# Changing a minibinder against a Pseudomonas ABM domain-containing protein

The binder covers a surface where helices meet β-strands on its target, an ABM domain-containing protein from Pseudomonas. This patch mixes hydrophobic side chains, charged residues and exposed backbone.

Target sequence: MRSSDPCTPFSQFVEFVVDPLHVQDLVTALIARVERFTCLCPGFISAQVHVSEAGDRVLMQLSWPSRQYSELAIERSQTAEPDLLHLARQHHASALLFSTFNAVAQVCAVPAVEGRGQ

Starting binder, a helical design of 65 residues: SEVEELKRRAAEIERRMGDGFNRVMRRKFERAEREAAESPEARREFEELLALLENSVAYYEAAAQ

All structures and outcomes here are computed, so every verdict on binding is a prediction rather than a measurement. Each variant is made from the best design so far, called the template, and compared with it. Residues belong to the binder unless identified as the target's.

## Val24→Gln + Glu48→Trp + Asn55→Phe

Val24 rests against target Ile74, Glu48 forms a salt bridge with target Arg89, and Asn55 grazes target Ser94 and Ala95. Should these changes go into the affinity-maturation round?

Result: No; they are predicted to undermine binding. No reliable pose emerges, so the lost packing and charge pairing are only possible causes.

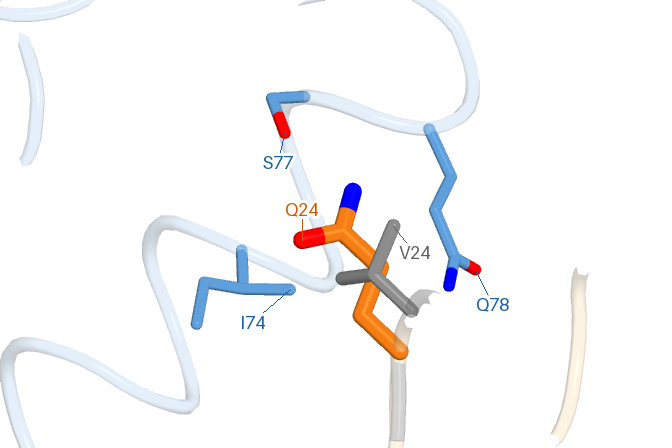
Val24→Gln near target Ile74, Ser77 and Gln78, with the old side chain gray, the new one orange and target residues blue. Dashes in these pictures mark polar contacts in a single prediction; a bond that most other predictions lack is treated as absent in the text.

## Met17→Lys + Asn22→Leu + Met25→Phe

Met17 in helix 1 and Asn22 and Met25 in helix 2 make no lasting target contact. Any binding penalty from replacing them?

Result: None; it's a large predicted bonus, and this variant becomes the template. Phe25 lies against target Leu85 and Phe98, while Lys17 and Leu22 brush the latter. Nearby, the Gly18 backbone hydrogen-bonds to target Arg67, Asp19 meets target Phe98, and Phe21 reaches target Gln12. The new ring may settle this segment onto the hydrophobic patch, though no change is tested alone.

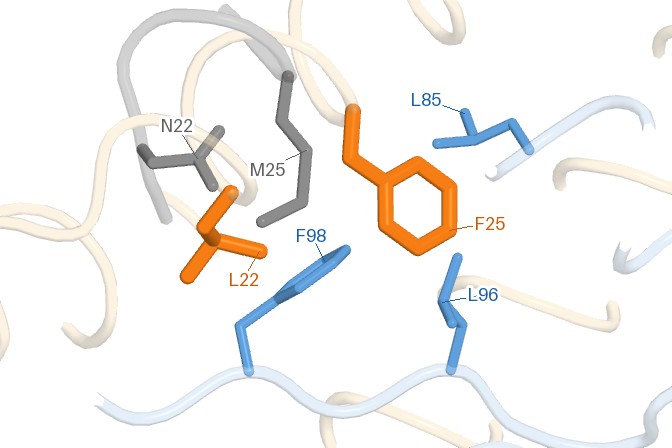
Met25→Phe + Asn22→Leu beside target Leu85, Leu96 and Phe98.

## Phe21→Gln + Leu22→Thr + Glu48→Gln

Phe21 nestles among target Gln12, Val14, Ile74, Leu84 and Phe98. Leu22 skims target Phe98, and Glu48 pairs with target Arg89. Is this variant going to bind the target worse?

Result: Yes, far worse by prediction. The binder shifts, Gln21 only grazes target Phe98, Thr22 loses contact, and Gln48 trades the salt bridge for a hydrogen bond. Polar glutamine probably fills the largely hydrophobic pocket poorly.

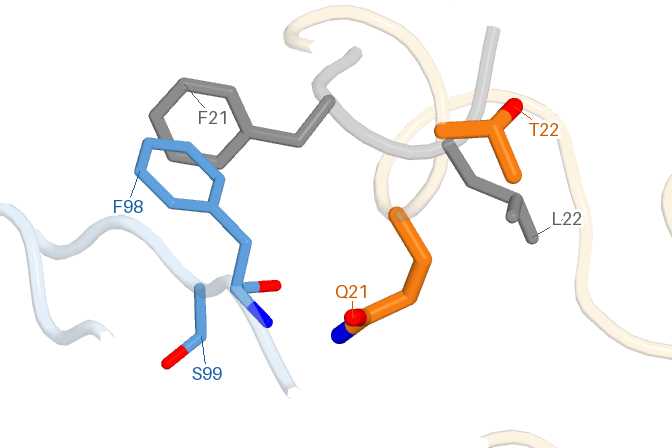
Phe21→Gln + Leu22→Thr near target Phe98 and Ser99, with the old binder laid onto the new pose.

## Phe21→Tyr + Glu35→Gln + Tyr59→Val

Phe21 fills its pocket, Glu35 has no steady partner, and Tyr59 in helix 3 covers target Val17, Ala95 and Leu97. Do these changes weaken binding?

Result: Yes, modelled binding falls sharply. Tyr21 exchanges pocket packing for a hydrogen bond to the backbone of target Leu96, Val59 retains only target Leu97, and Gly18 and Asp19 disengage. Valine's short reach may contribute, but the individual effects cannot be separated.

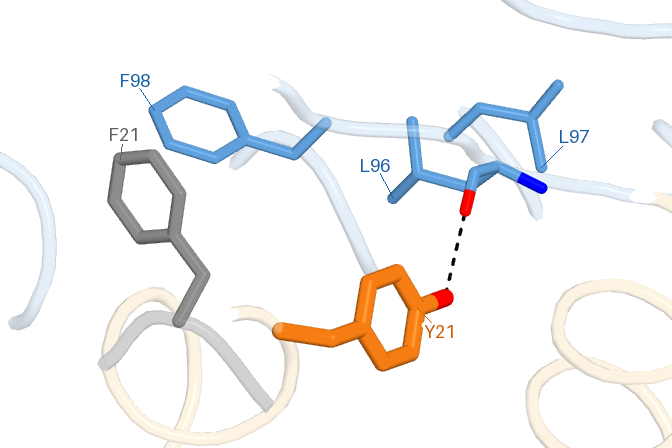
Phe21→Tyr near target Leu96, Leu97 and Phe98, with the old binder laid onto the new pose.

## Val24→Ser + Leu49→Phe + Leu52→Met

Val24 leans on target Gln78, Leu49 on target Arg89, and Leu52 on target Ala95 and Leu96. True or false: this variant binds less tightly than the template does.

Result: True; it is predicted to bind much less tightly. Met52 spreads over more of the target and Phe49 meets target Leu85, but Ser24 hardly engages, and the Gly18 and Asp19 contacts vanish. Extra bulk on helix 3 may unseat that loop.

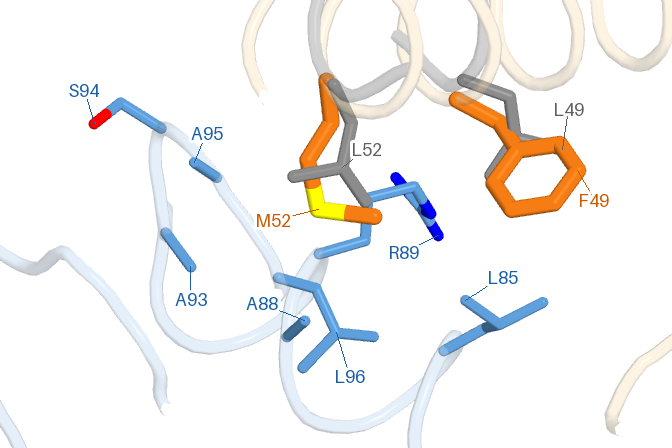
Leu52→Met + Leu49→Phe among target Leu85, Arg89, Ala95 and Leu96.

## Arg23→Tyr + Phe25→Trp + Leu52→Lys

Arg23 forms a salt bridge with target Glu71, Phe25 contacts target Leu85 and Phe98, and Leu52 covers target Ala95 and Leu96. Should these changes go into affinity maturation?

Result: No; they are expected to undermine binding severely, and the binder cannot be placed reliably. Burying lysine's charge against a nonpolar surface is one plausible cost, and tryptophan's bulk another.

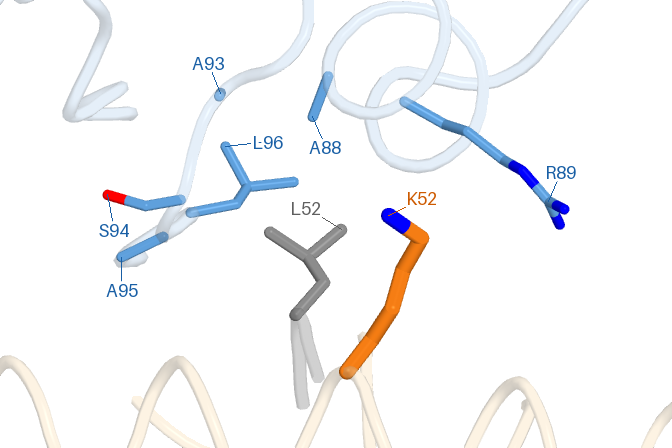
Leu52→Lys near target Ala88, Arg89, Ala95 and Leu96.

## Ala51→Asn + Tyr59→Leu + Tyr60→Trp

Ala51 brushes target Ser94. Both tyrosines lie against target Leu97, and Tyr60 hydrogen-bonds to the backbone of target Phe98. Any binding penalty here?

Result: Yes, a large predicted penalty. The pose moves, Asn51 has no steady partner, and Leu59 and Trp60 only skim the target. Losing the tyrosines' packing and hydrogen bond probably loosens helix 3 from the strand.

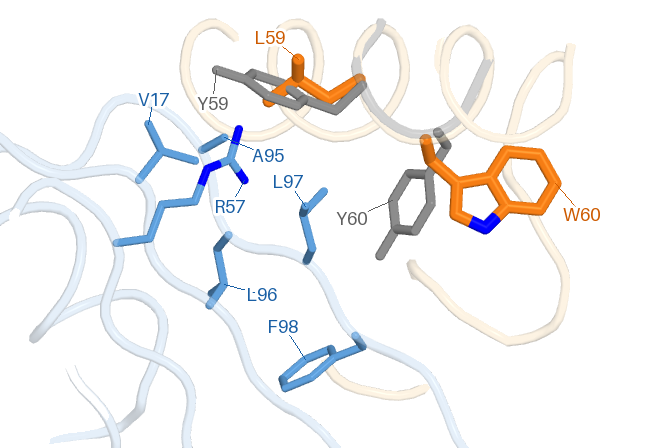
Tyr59→Leu + Tyr60→Trp beside target Val17, Ala95, Leu97 and Phe98.

## Lys17→Met + Phe25→Met + Ala37→Asp

Lys17 lightly touches target Phe98 and Thr100, Phe25 spans target Leu85 and Phe98, and Ala37 makes no steady contact. Is this variant going to bind worse?

Result: Yes, much worse in the model. Met25 keeps only target Leu85, Met17 and Asp37 find no partner, and Gly18 and Asp19 let go. Leu22 remains, suggesting that it cannot sustain the earlier gain alone.

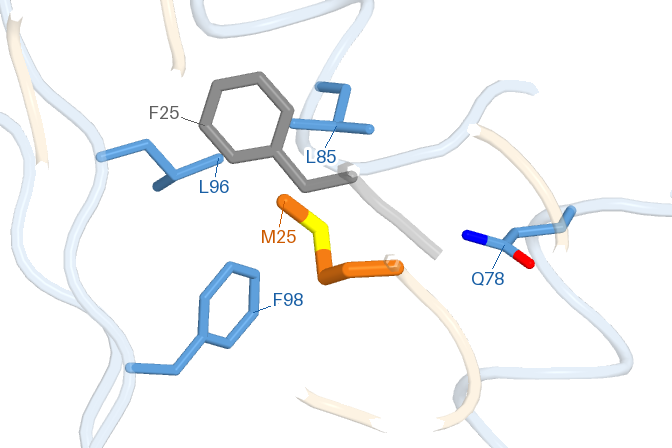
Phe25→Met near target Gln78, Leu85, Leu96 and Phe98.

## Phe21→Trp + Lys28→Glu + Asn55→Ser

Phe21 occupies the pocket, Lys28 forms a salt bridge with target Asp83, and Asn55 hydrogen-bonds to the backbone of target Ser94. Do these changes weaken binding?

Result: Yes, they are predicted to. Trp21 keeps part of the pocket but misses target Gln12 and Val14, and Ser55 loses the hydrogen bond. Glu28 puts a negative charge beside target Asp83, which likely repels it.

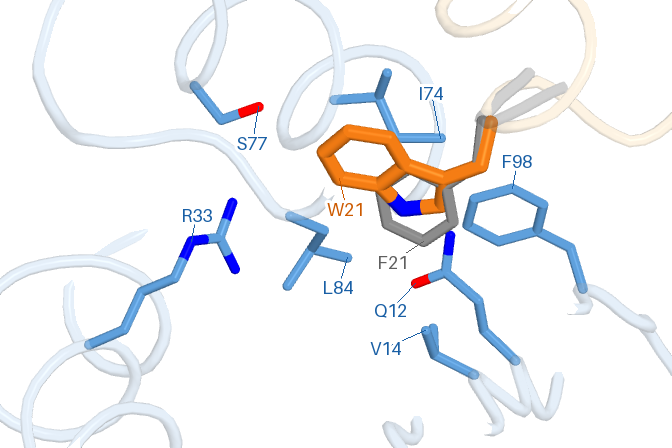
Phe21→Trp among target Gln12, Val14, Ile74, Leu84 and Phe98.

## Lys17→Arg + Asp19→Glu + Leu22→Tyr

Asp19, in the loop, rests on target Phe98, which Lys17 and Leu22 just reach. True or false: this variant binds less tightly than the template.

Result: True, computed binding is weaker. Arg17 grazes target Ser99, Glu19 and Tyr22 lack steady contacts, and Phe21 loses much of its pocket. Larger side chains may disturb the turn that positions its ring.

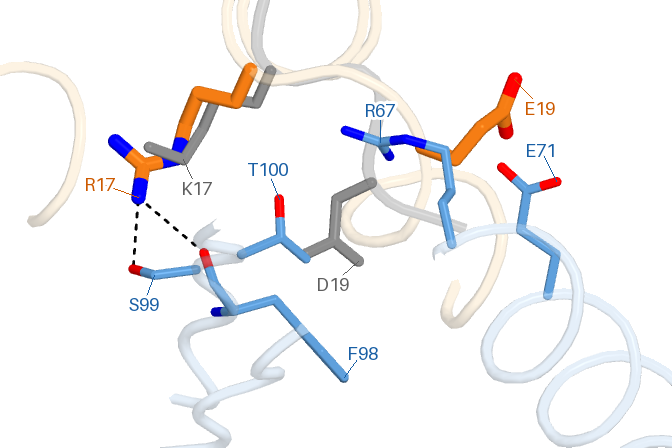
Asp19→Glu + Lys17→Arg near target Arg67, Phe98, Ser99 and Thr100.

## Arg23→Pro + Phe25→Leu + Ser56→Lys

Arg23 pairs with target Glu71, Phe25 covers target Leu85 and Phe98, and Ser56 hydrogen-bonds to the backbone of target Leu96. Should this set go into affinity maturation?

Result: No; predicted binding suffers greatly, with no dependable pose. Proline may distort helix 2, and lysine may be too long for serine's place against the strand.

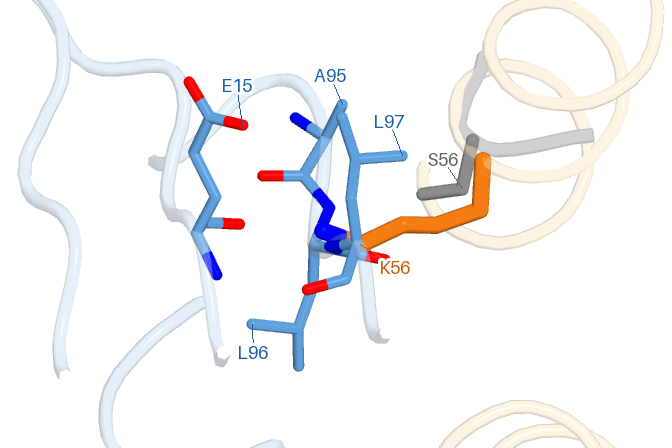
Ser56→Lys near target Ala95, Leu96 and Leu97, with the variant laid onto the template's pose.

## Gly20→Tyr + Leu52→His + Ser56→Ile

Gly20 skims target Glu71 and Ile74, while Leu52 and Ser56 hold the strand at target Leu96. Any binding penalty from these changes?

Result: Yes, a heavy computed penalty, and the binder's placement is uncertain. Isoleucine lacks serine's hydrogen-bonding hydroxyl, histidine is more polar than leucine, and tyrosine may crowd the target helix. Any of these could contribute.

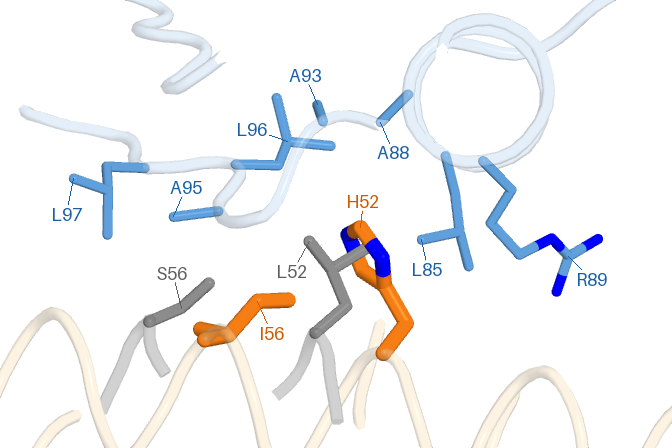
Leu52→His + Ser56→Ile near target Ala95, Leu96 and Leu97.

## Gly18→Gln + Phe21→Leu + Lys28→Tyr

The Gly18 backbone bonds to target Arg67, Phe21 fills the pocket, and Lys28 pairs with target Asp83. Is this variant going to bind worse?

Result: Yes, it is expected to bind far worse. In a shifted pose, Gln18 loses contact, Leu21 moves to target Leu96, and Tyr28 retains packing without the salt bridge. Hydrophobicity alone may be insufficient at position 21.

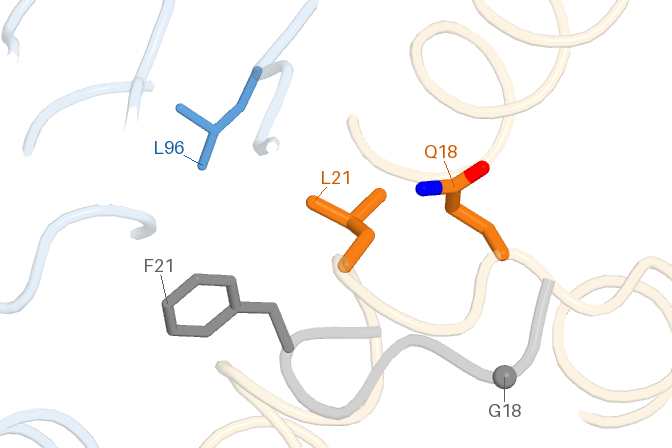
Phe21→Leu + Gly18→Gln with target Leu96, the old binder laid onto the new pose.

## Phe21→Tyr + Phe46→Tyr + Tyr59→Arg

Phe21 sits in the pocket, Phe46 has no steady target contact, and Tyr59 covers target Val17, Ala95 and Leu97. Do these changes weaken binding?

Result: No, they strengthen predicted binding, and this variant becomes the template. Tyr21 keeps the pocket contacts, Arg59 lies along target Val17 and Leu97, and Tyr46 stays unengaged. Tyr21 fares badly alongside Gln35 and Val59, so context matters; arginine's long chain may preserve packing that valine cannot. The contacts do not explain the gain itself.

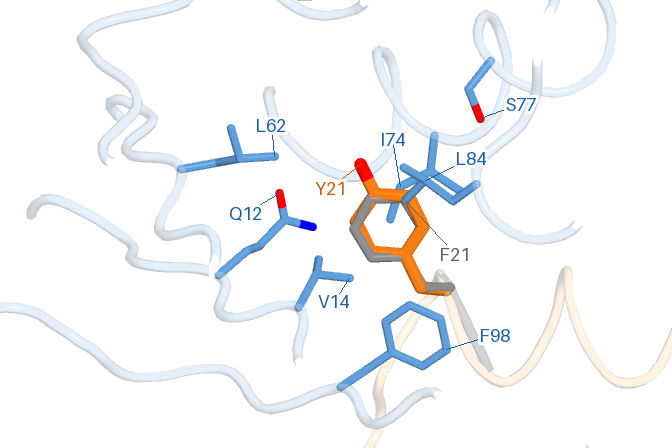
Phe21→Tyr among target Gln12, Val14, Ile74, Leu84 and Phe98.

## Ala10→Phe + Ala36→Lys + Leu53→Met

Ala10, Ala36 and Leu53, one in each helix, make no lasting target contact. True or false: this variant binds less tightly than the template.

Result: False; it is predicted to bind more tightly and becomes the template. The new residues also stay off the target. However, Asp19 gains a hydrogen bond to target Gln12 and the Gly20 backbone gains one to target Glu71, while Tyr21 loses target Val14. The benefit is probably indirect, perhaps through repacking of the binder's helices.

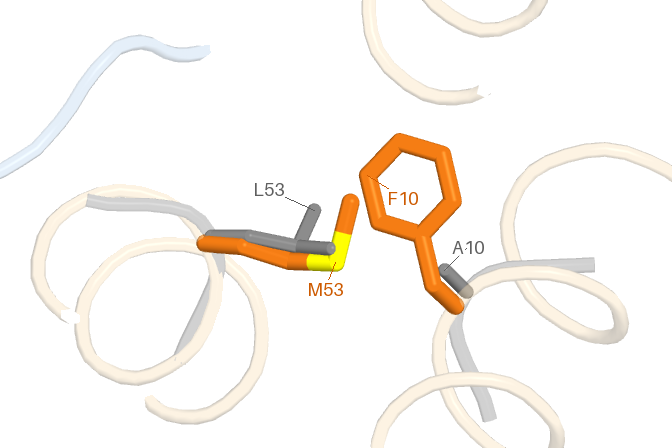
Ala10→Phe + Leu53→Met, with no target residue close enough to draw.

## Lys17→Met + Tyr21→Arg + Phe25→Met

Lys17 brushes target Arg67, Phe98 and Ser99, Tyr21 fills the pocket, and Phe25 rests on target Leu85. Should these changes go into affinity maturation?

Result: No; modelled binding drops steeply, and no trustworthy pose emerges. Removing both rings probably strips the interface of its hydrophobic centre.

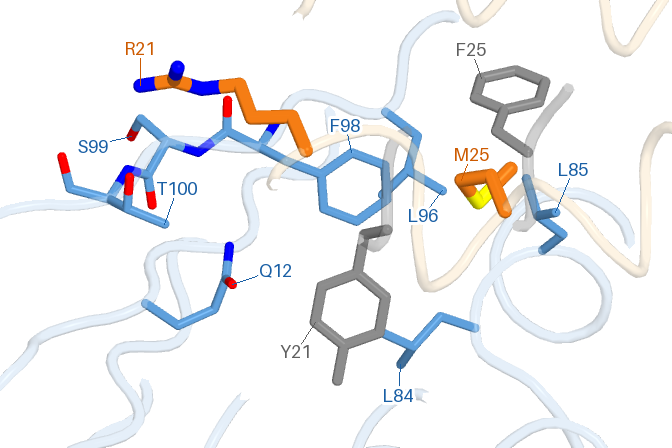
Tyr21→Arg + Phe25→Met near target Gln12, Leu84, Leu85 and Phe98, with the variant laid onto the template's pose.

## Lys28→Leu + Ser56→Trp + Tyr60→Met

Lys28 pairs with target Asp83, while Ser56 and Tyr60 hydrogen-bond to the target backbone at Leu96 and Phe98, respectively. Any binding penalty from replacing them?

Result: Yes, a large predicted one, with the pose unresolved. The replacements lack the charge and hydroxyls behind those interactions, and tryptophan may not fit against the strand.

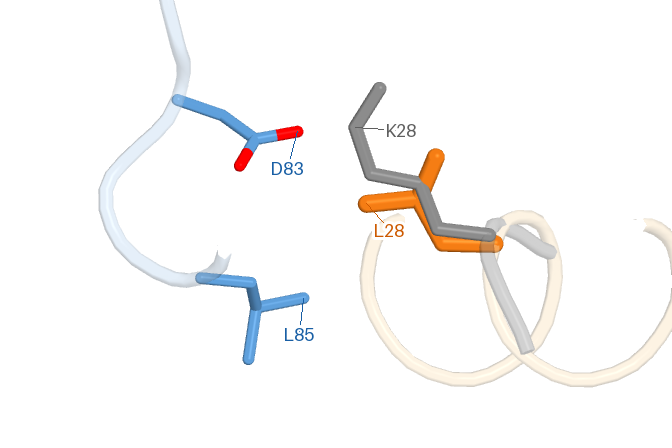
Lys28→Leu beside target Asp83 and Leu85.

## What does this target want from a binder?

The best design carries Met17→Lys + Asn22→Leu + Met25→Phe, then Phe21→Tyr + Phe46→Tyr + Tyr59→Arg, then Ala10→Phe + Ala36→Lys + Leu53→Met. Its predicted binding is far better than the starting design's, and its modelled interface is confident.

Final sequence: SEVEELKRRFAEIERRKGDGYLRVFRRKFERAEREKAESPEARREYEELLALMENSVARYEAAAQ

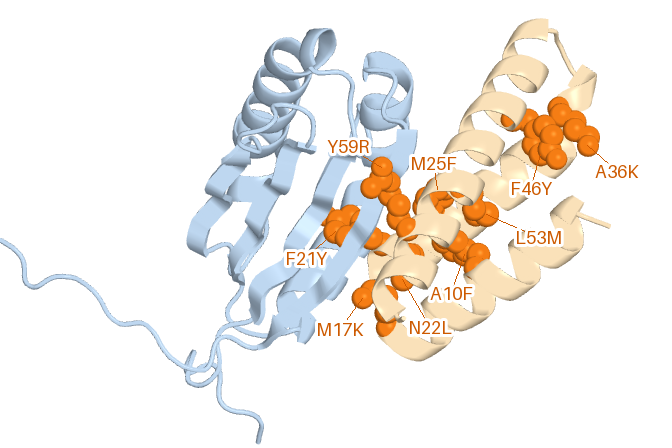
The final complex, with the target pale blue, the binder pale orange and side chains that differ from the start as orange spheres.

Because the changes come in groups, preferences at single positions are inferences. On helix 2, the predictions favor Phe or Tyr at position 21, among target Gln12, Ile74, Leu84 and Phe98, supported by Leu22, Val24 and Phe25. Just before it, they favor keeping the compact Gly18, Asp19 and Gly20, which hydrogen-bond to target Arg67, Gln12 and Glu71.

Along the target strand, they favor hydrophobic Leu52, a long side chain such as Arg or Tyr at position 59, and Asn55, Ser56 and Tyr60 as partners for the target backbone. Around the rim, they favor complementary charges: Arg23 with target Glu71 and Glu75, Lys28 with target Asp83, and Glu48 with target Arg89.

The predictions argue against non-aromatic residues at binder positions 21 and 25, bulk at 56 or in the turn, polar residues at 52, and a negative charge facing target Asp83.